# A two-helix minibinder on the surface of GrdX

The surface of the GrdX protein covered by this binder is built from helices and the loops beside them. Aliphatic and aromatic side chains lie among polar groups, acidic residues and stretches of accessible backbone. The structures and binding changes described here all come from computational prediction, with none measured at the bench.

Target sequence: MSCIIFTNNPLIKDVFSSTYEIQFCEKDYIGVLETVRDKIHLGHILLSHPLAGSIKPNETPYRTILISKNKKNLDYNSLSIIESAITTARKFMENKMTPNWTDIALLDFQTVDFSLIEGILNNMTNFE

Starting binder, 71 residues: SKMKKLLRFLINNLKEDVVKVEKAVRAVKAFGRRLGEENTPPTQLFVQTFEDQVDTLKWLISELEALLAAL

Structure prediction before any mutation:
Amino acid sequence: MSCIIFTNNPLIKDVFSSTYEIQFCEKDYIGVLETVRDKIHLGHILLSHPLAGSIKPNETPYRTILISKNKKNLDYNSLSIIESAITTARKFMENKMTPNWTDIALLDFQTVDFSLIEGILNNMTNFE
Amino acid sequence: SKMKKLLRFLINNLKEDVVKVEKAVRAVKAFGRRLGEENTPPTQLFVQTFEDQVDTLKWLISELEALLAAL
């Protein structure tokens, strides 16, 4: 397994820290995207779509993104995808505020995010 | 090519996400109907959030498929 998990989701940190390399980001949704963009400039490649699980960052506060552990020359597709994701996310933030979710709803958002990323991690075992 | 393989991997994962989220939407709606609590604002907003998520995932798939086709 050759990936790094970038996340602000505490459930993912708690469950996956013993199994995967995790960069826990004490940042908002946009901050996670921008952190990953910096890594792409260093030669890391996206292994998940940066908006997977939610394109409307004003609704869910959580963002989890997978990138390659190994660095290569700058991957233009990854750069294009992450820049488009940041632009899209910023537009949603300009038009709508994140709701004041209950703690139960926040846990549900964490759980859905976890379920989706777990699927990607399982598929990476078969990705040759 | 490696670029096409990566794009297909991303697309396939998004398609699996659509299935998972659609299932979750149906479950939340069914649970709300059984409890008679469809009219509560947090429940309504939560359901709408996941319905929007399905639409968003389908859009992302379309964007990546267009990128793959251009290679």

Helix 1 of the binder runs along target residues L116, I120, N123 and F127 and meets the loop around target H49. Helix 2 lies against target W101, F109 and V112, then reaches the same loop. Each variant makes one substitution in the running best, which at first is the starting design.

## The central loop and the aromatic patch

Where L14N is made, the binder's predicted affinity falls steeply. L14, on helix 1, rests against target H49 and A52, whereas the asparagine variant cannot be placed reliably on the target. Asparagine is close to leucine in size, so the likely cost is burying a polar amide without hydrogen-bond partners. Leucine stays.

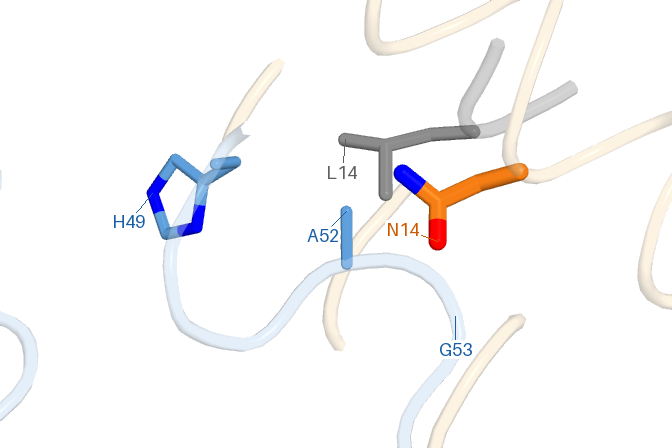
L14N beside target H49, A52 and G53, with the old side chain in gray, the new one in orange and target residues in blue. In every panel, a dashed line is a polar contact in that particular model; the text goes by what most predictions agree on, which may be fewer bonds.

Q53Y is likely detrimental to binding, relative to the running best. The glutamine, on helix 2, lies against target G53 and S54 and hydrogen-bonds to the backbone of G53. With tyrosine, no dependable binding arrangement emerges. A rigid ring may be unable to approach the loop backbone as a slender, flexible amide can, and the substitution is dropped.

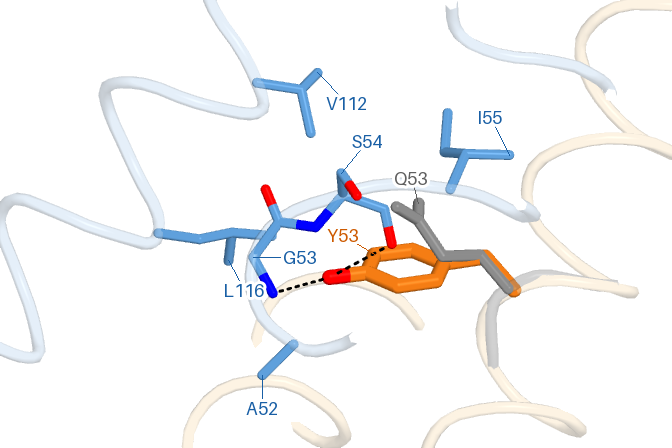
Q53Y with target loop residues A52 to I55, and V112 and L116.

The modelled interaction between the target and the F46L variant benefits. On helix 2, phenylalanine contacts target W101, D108 and F109; leucine keeps the aromatic partners and touches A105 in place of D108. Elsewhere, binder F50 reaches target D108 and binder L57 meets target A52, although binder L64 leaves target I81. The smaller side chain may let the helix settle more comfortably. F46L is carried forward.

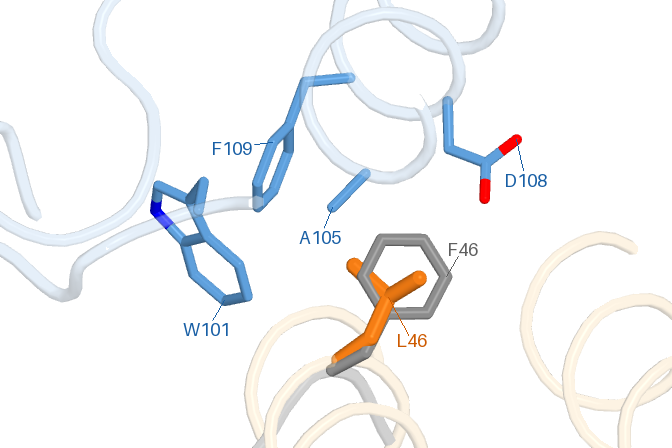
F46L among target W101, A105, D108 and F109.

If Q53H is made, the binder is expected to bind the target less well. Histidine gives up the hydrogen bond to the backbone of target G53, forms one to that of I55, and sits against S54 and I55. Binder W59 loses target I55, while binder F9 gains target L47. As with tyrosine, a ring seems to suit this loop less well than glutamine, even when it finds a hydrogen bond. Q53 is retained.

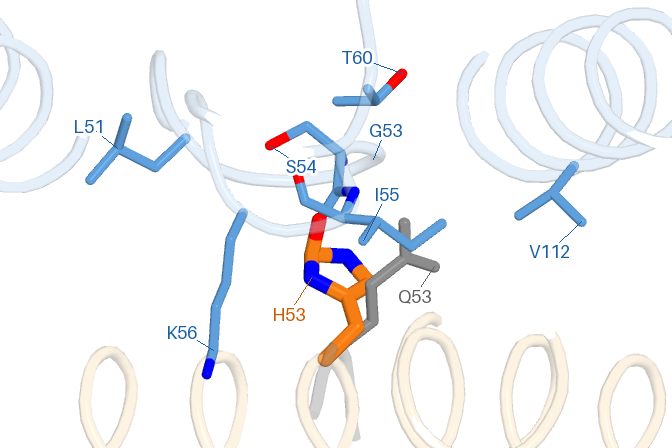
Q53H beside target G53, S54, I55 and K56.

## The middle of helix 1

The complex formed by the target and the binder bearing N13I is likely much looser than with the running best. N13 lies against target I120 and hydrogen-bonds to target N123; with isoleucine, the binder's position becomes uncertain. Isoleucine could in principle supply the nonpolar contact, so the missing amide or the bulk of a branch near the backbone is the plausible cause. Asparagine stays.

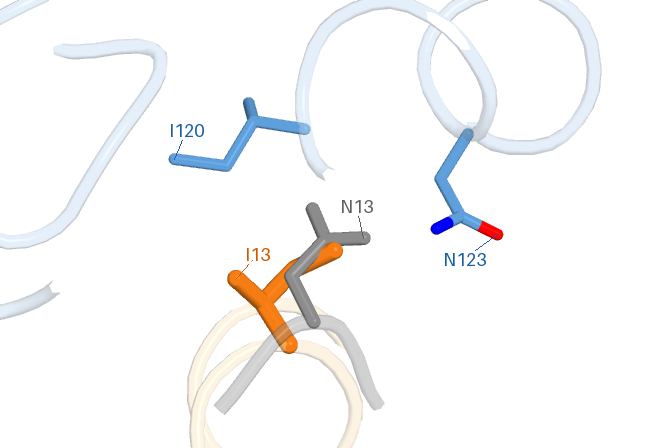
N13I with target I120 and N123.

L14F probably impairs binding severely. Leucine's fit against target H49 and A52 again gives way to a complex too uncertain to interpret. Phenylalanine is hydrophobic but larger and flatter, so, taken with L14N, the result suggests that this site selects for shape as well as nonpolar character. The running best is unchanged.

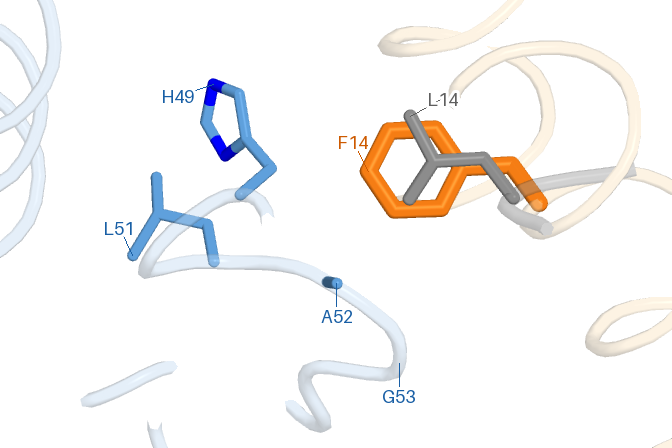
L14F beside target H49, L51, A52 and G53.

With V21A, the computed affinity slips. Valine touches target L116, while alanine makes no lasting contact. Helix 2 also rearranges: binder F50 and Q53 gain target I55 and binder W59 gains T88, but contacts with target A105, D108 and G53 are lost. A lone methyl group is presumably too short to support the binder against L116, and valine is kept.

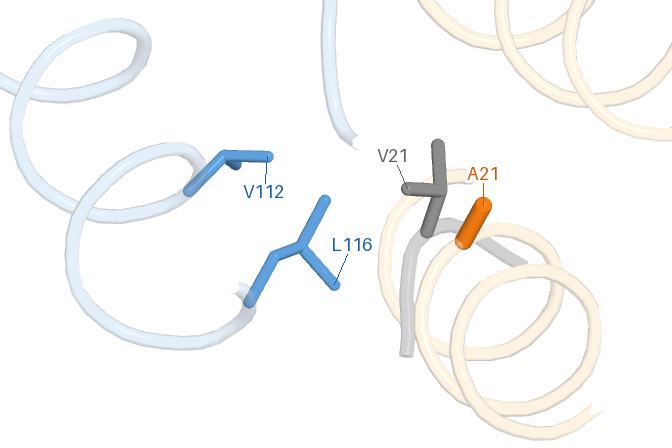
V21A near target V112 and L116.

## Around target D108 and F109

F31R is likely to be highly beneficial for binding, relative to the running best. Phenylalanine at this position on helix 1 has no consistent partner on the target. Arginine forms a salt bridge with target D108, and the other contacts are unchanged. Its long, positively charged side chain appears to turn an idle position into a complement for an acidic one. F31R joins F46L in the running best.

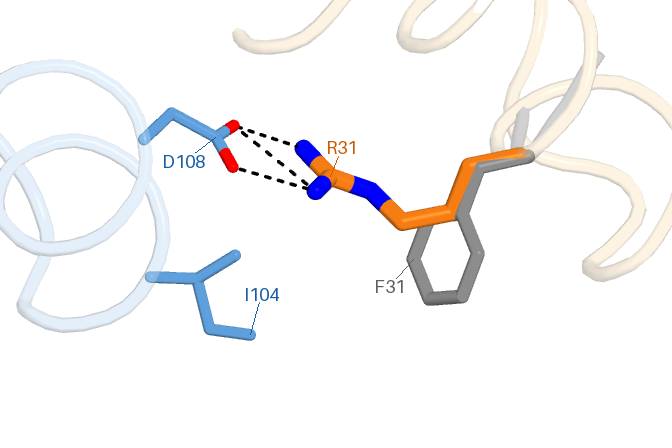
F31R with target I104 and D108.

The predicted interaction between the target and the T49L variant suffers. Threonine, on helix 2, fits against target E59, W101 and F109, of which leucine retains only W101. Binder L45 also parts from target P99, and binder L46 from target W101 and A105. The longer side chain may prop this end of the helix away from the aromatic patch, so that added hydrophobic bulk yields less packing. T49 remains.

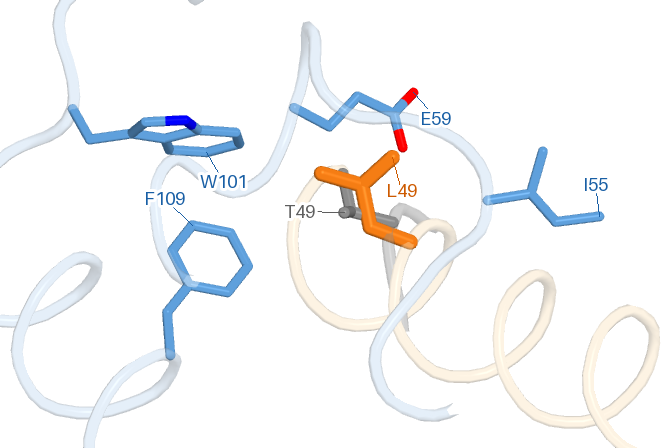
T49L among target I55, E59, W101 and F109.

## Along target residues I45 to L51

If L6H is made, the binder is predicted to bind the target far better. Leucine, early in helix 1, touches only target F127. Histidine keeps that contact, adds target I45, and hydrogen-bonds to target D75, N77 and the backbone of target L46. Nearby, the backbone of binder M3 bonds to target N77, binder L7 meets the same residue, and binder F9 gains target L47.

Some packing is lost: binder F9, L14 and T49 separate from target I120, A52 and E59, respectively. The gains apparently outweigh this, perhaps because an imidazole ring can both lie against nonpolar neighbours and satisfy polar groups that leucine cannot. L6H is carried forward.

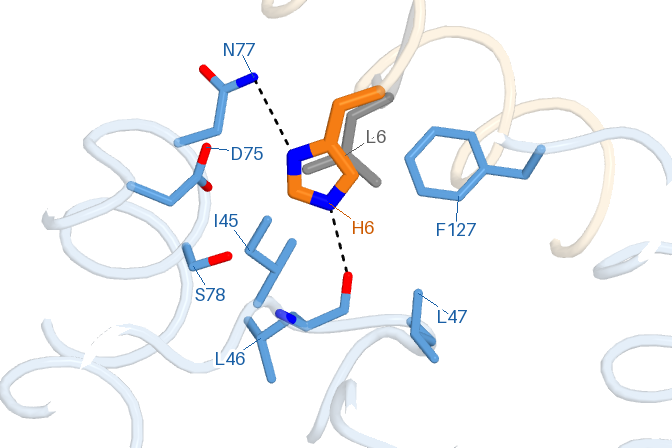
L6H among target I45, L46, D75, N77 and F127.

The complex with the binder bearing L60N is likely about as tight as with the running best. Leucine, late in helix 2, contacts target H49 and L51; asparagine holds only H49, and the hydrogen bond from binder H6 to target N77 lapses. The same exchange is costly at binder position 14, which also faces H49, so position 60 seems to depend less on nonpolar packing. The substitution is not adopted.

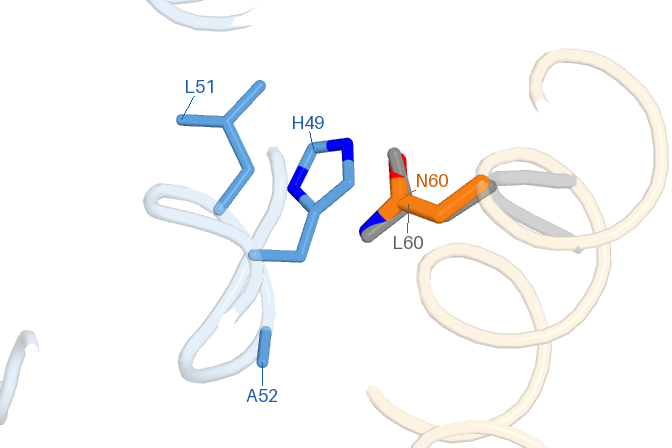
L60N beside target H49, L51 and A52.

## Helix 1 between the loop and target S115 to N123

E16T probably weakens binding. Glutamate hydrogen-bonds to target N123, whereas the shorter threonine has no stable contact with the target. The bond between binder H6 and target N77 also disappears, but it does so in L60N without evident cost. Lost reach to N123 is therefore the likelier explanation, possibly compounded by threonine's lower preference for helices. E16 stays.

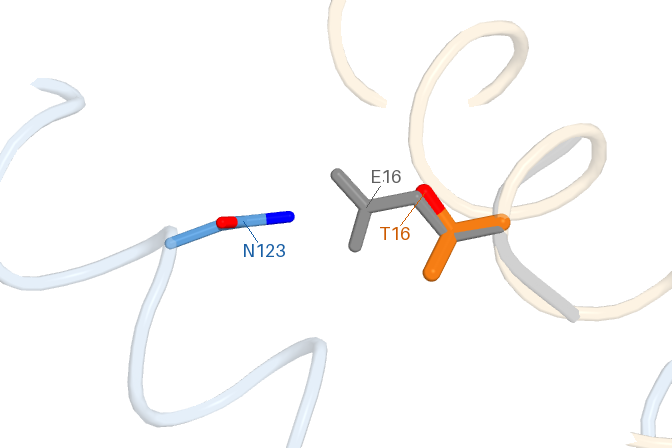
E16T with target N123.

Where E16Q is made, the predicted affinity is essentially preserved. Glutamine has the length of glutamate and maintains the hydrogen bond to target N123. Read alongside E16T, this suggests that the position needs reach and a polar tip more than a negative charge. The running best keeps glutamate.

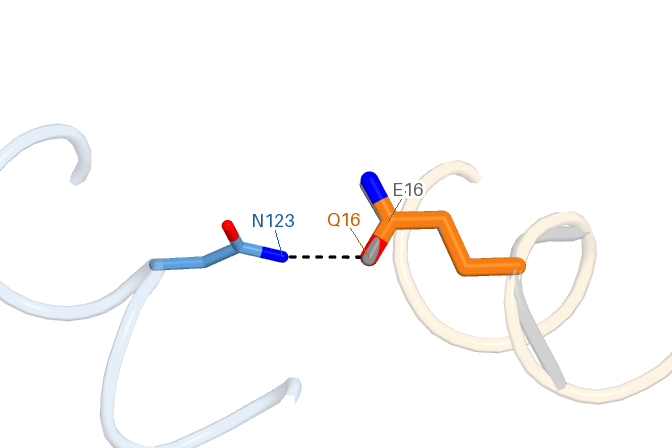
E16Q with target N123.

L10M is likely neutral for binding, relative to the running best. Leucine lies on target L47 and S48; methionine keeps S48 and exchanges L47 for H49 and I81. Binder H6 again loses its bond to target N77. A flexible nonpolar chain seems to find different but roughly equivalent packing here, and L10 is retained.

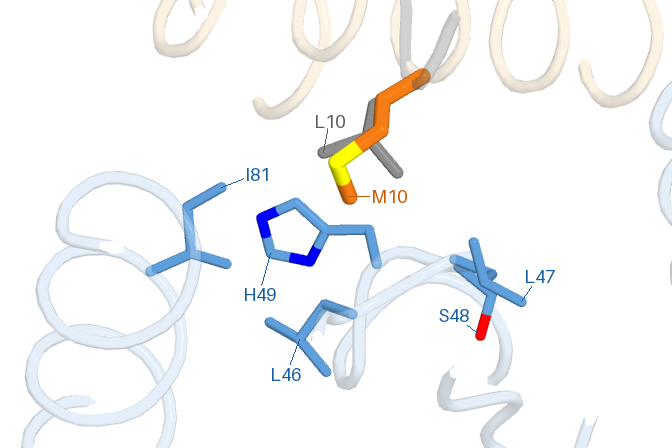
L10M among target L47, S48, H49 and I81.

The computed interaction between the target and the D17N variant is largely unaffected. Aspartate and asparagine both rest against target L116, and nothing else in the interface changes. Their shapes are nearly identical, which suggests that the charge contributes little to this contact. D17 remains in place.

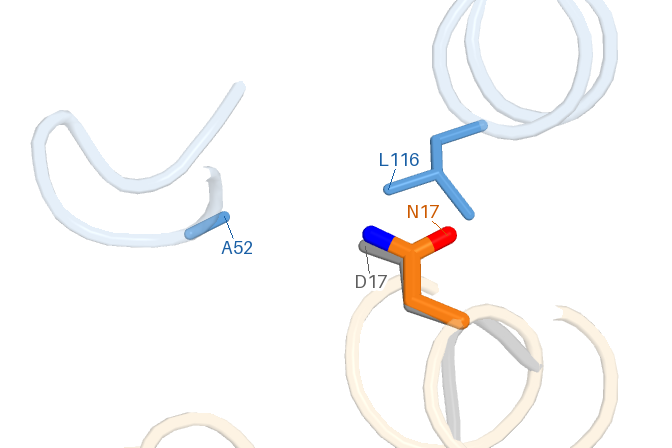
D17N near target A52 and L116.

If K20W is made, the binder is expected to bind the target much less well. Lysine lies along target S115 and L116 and hydrogen-bonds to the backbone of S115. Tryptophan touches the same residues without that bond. Farther away, binder H6 loses target I45 and its bond to D75, and binder Q53 loses a bond to the backbone of target A52, although binder L14 and T49 regain target A52 and E59. The bulky indole may shift the whole binder enough to disturb distant polar contacts. Lysine is kept.

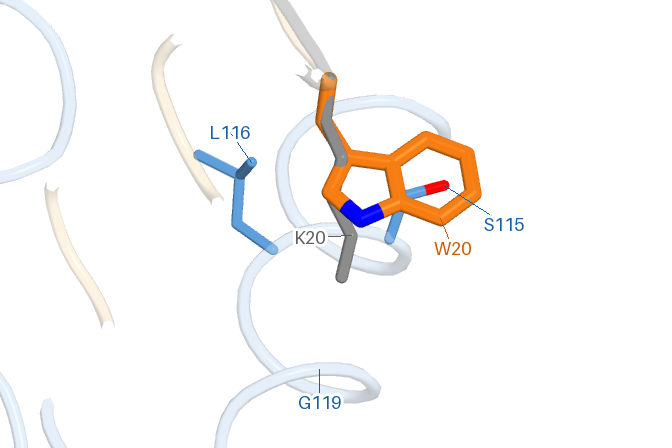
K20W beside target S115, L116 and G119.

## The interface as a whole

The best design overall carries F46L, F31R and L6H, and is predicted to bind far better than the starting design.

Its sequence: SKMKKHLRFLINNLKEDVVKVEKAVRAVKARGRRLGEENTPPTQLLVQTFEDQVDTLKWLISELEALLAAL

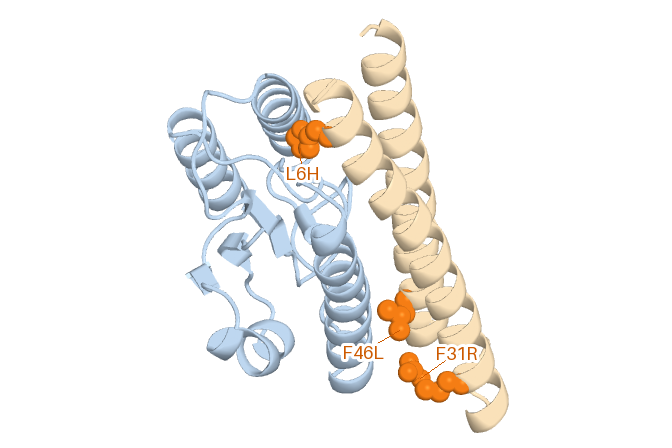
The final complex, with the target in pale blue, the binder in pale orange and the side chains introduced by L6H, F31R and F46L as orange spheres.

On GrdX, the predictions favor well-placed polar side chains around compact nonpolar packing. The largest gains come from histidine at binder position 6, facing target D75 and the backbone of target L46, and arginine at position 31, opposite target D108. They also favor asparagine at binder position 13 and glutamate or glutamine at 16 for target N123, with lysine at 20 and glutamine at 53 to engage the target's backbone.

For packing, the predicted preferences in the binder are leucine at 14, valine at 21, leucine at 46 and threonine at 49. Positions 10, 17 and 60 tolerate the alternatives tried. The changes to avoid are rings at 14, 20 or 53, a polar amide at 14, larger or more hydrophobic aliphatic side chains at 13 or 49, and side chains too short to reach the target at 16 or 21.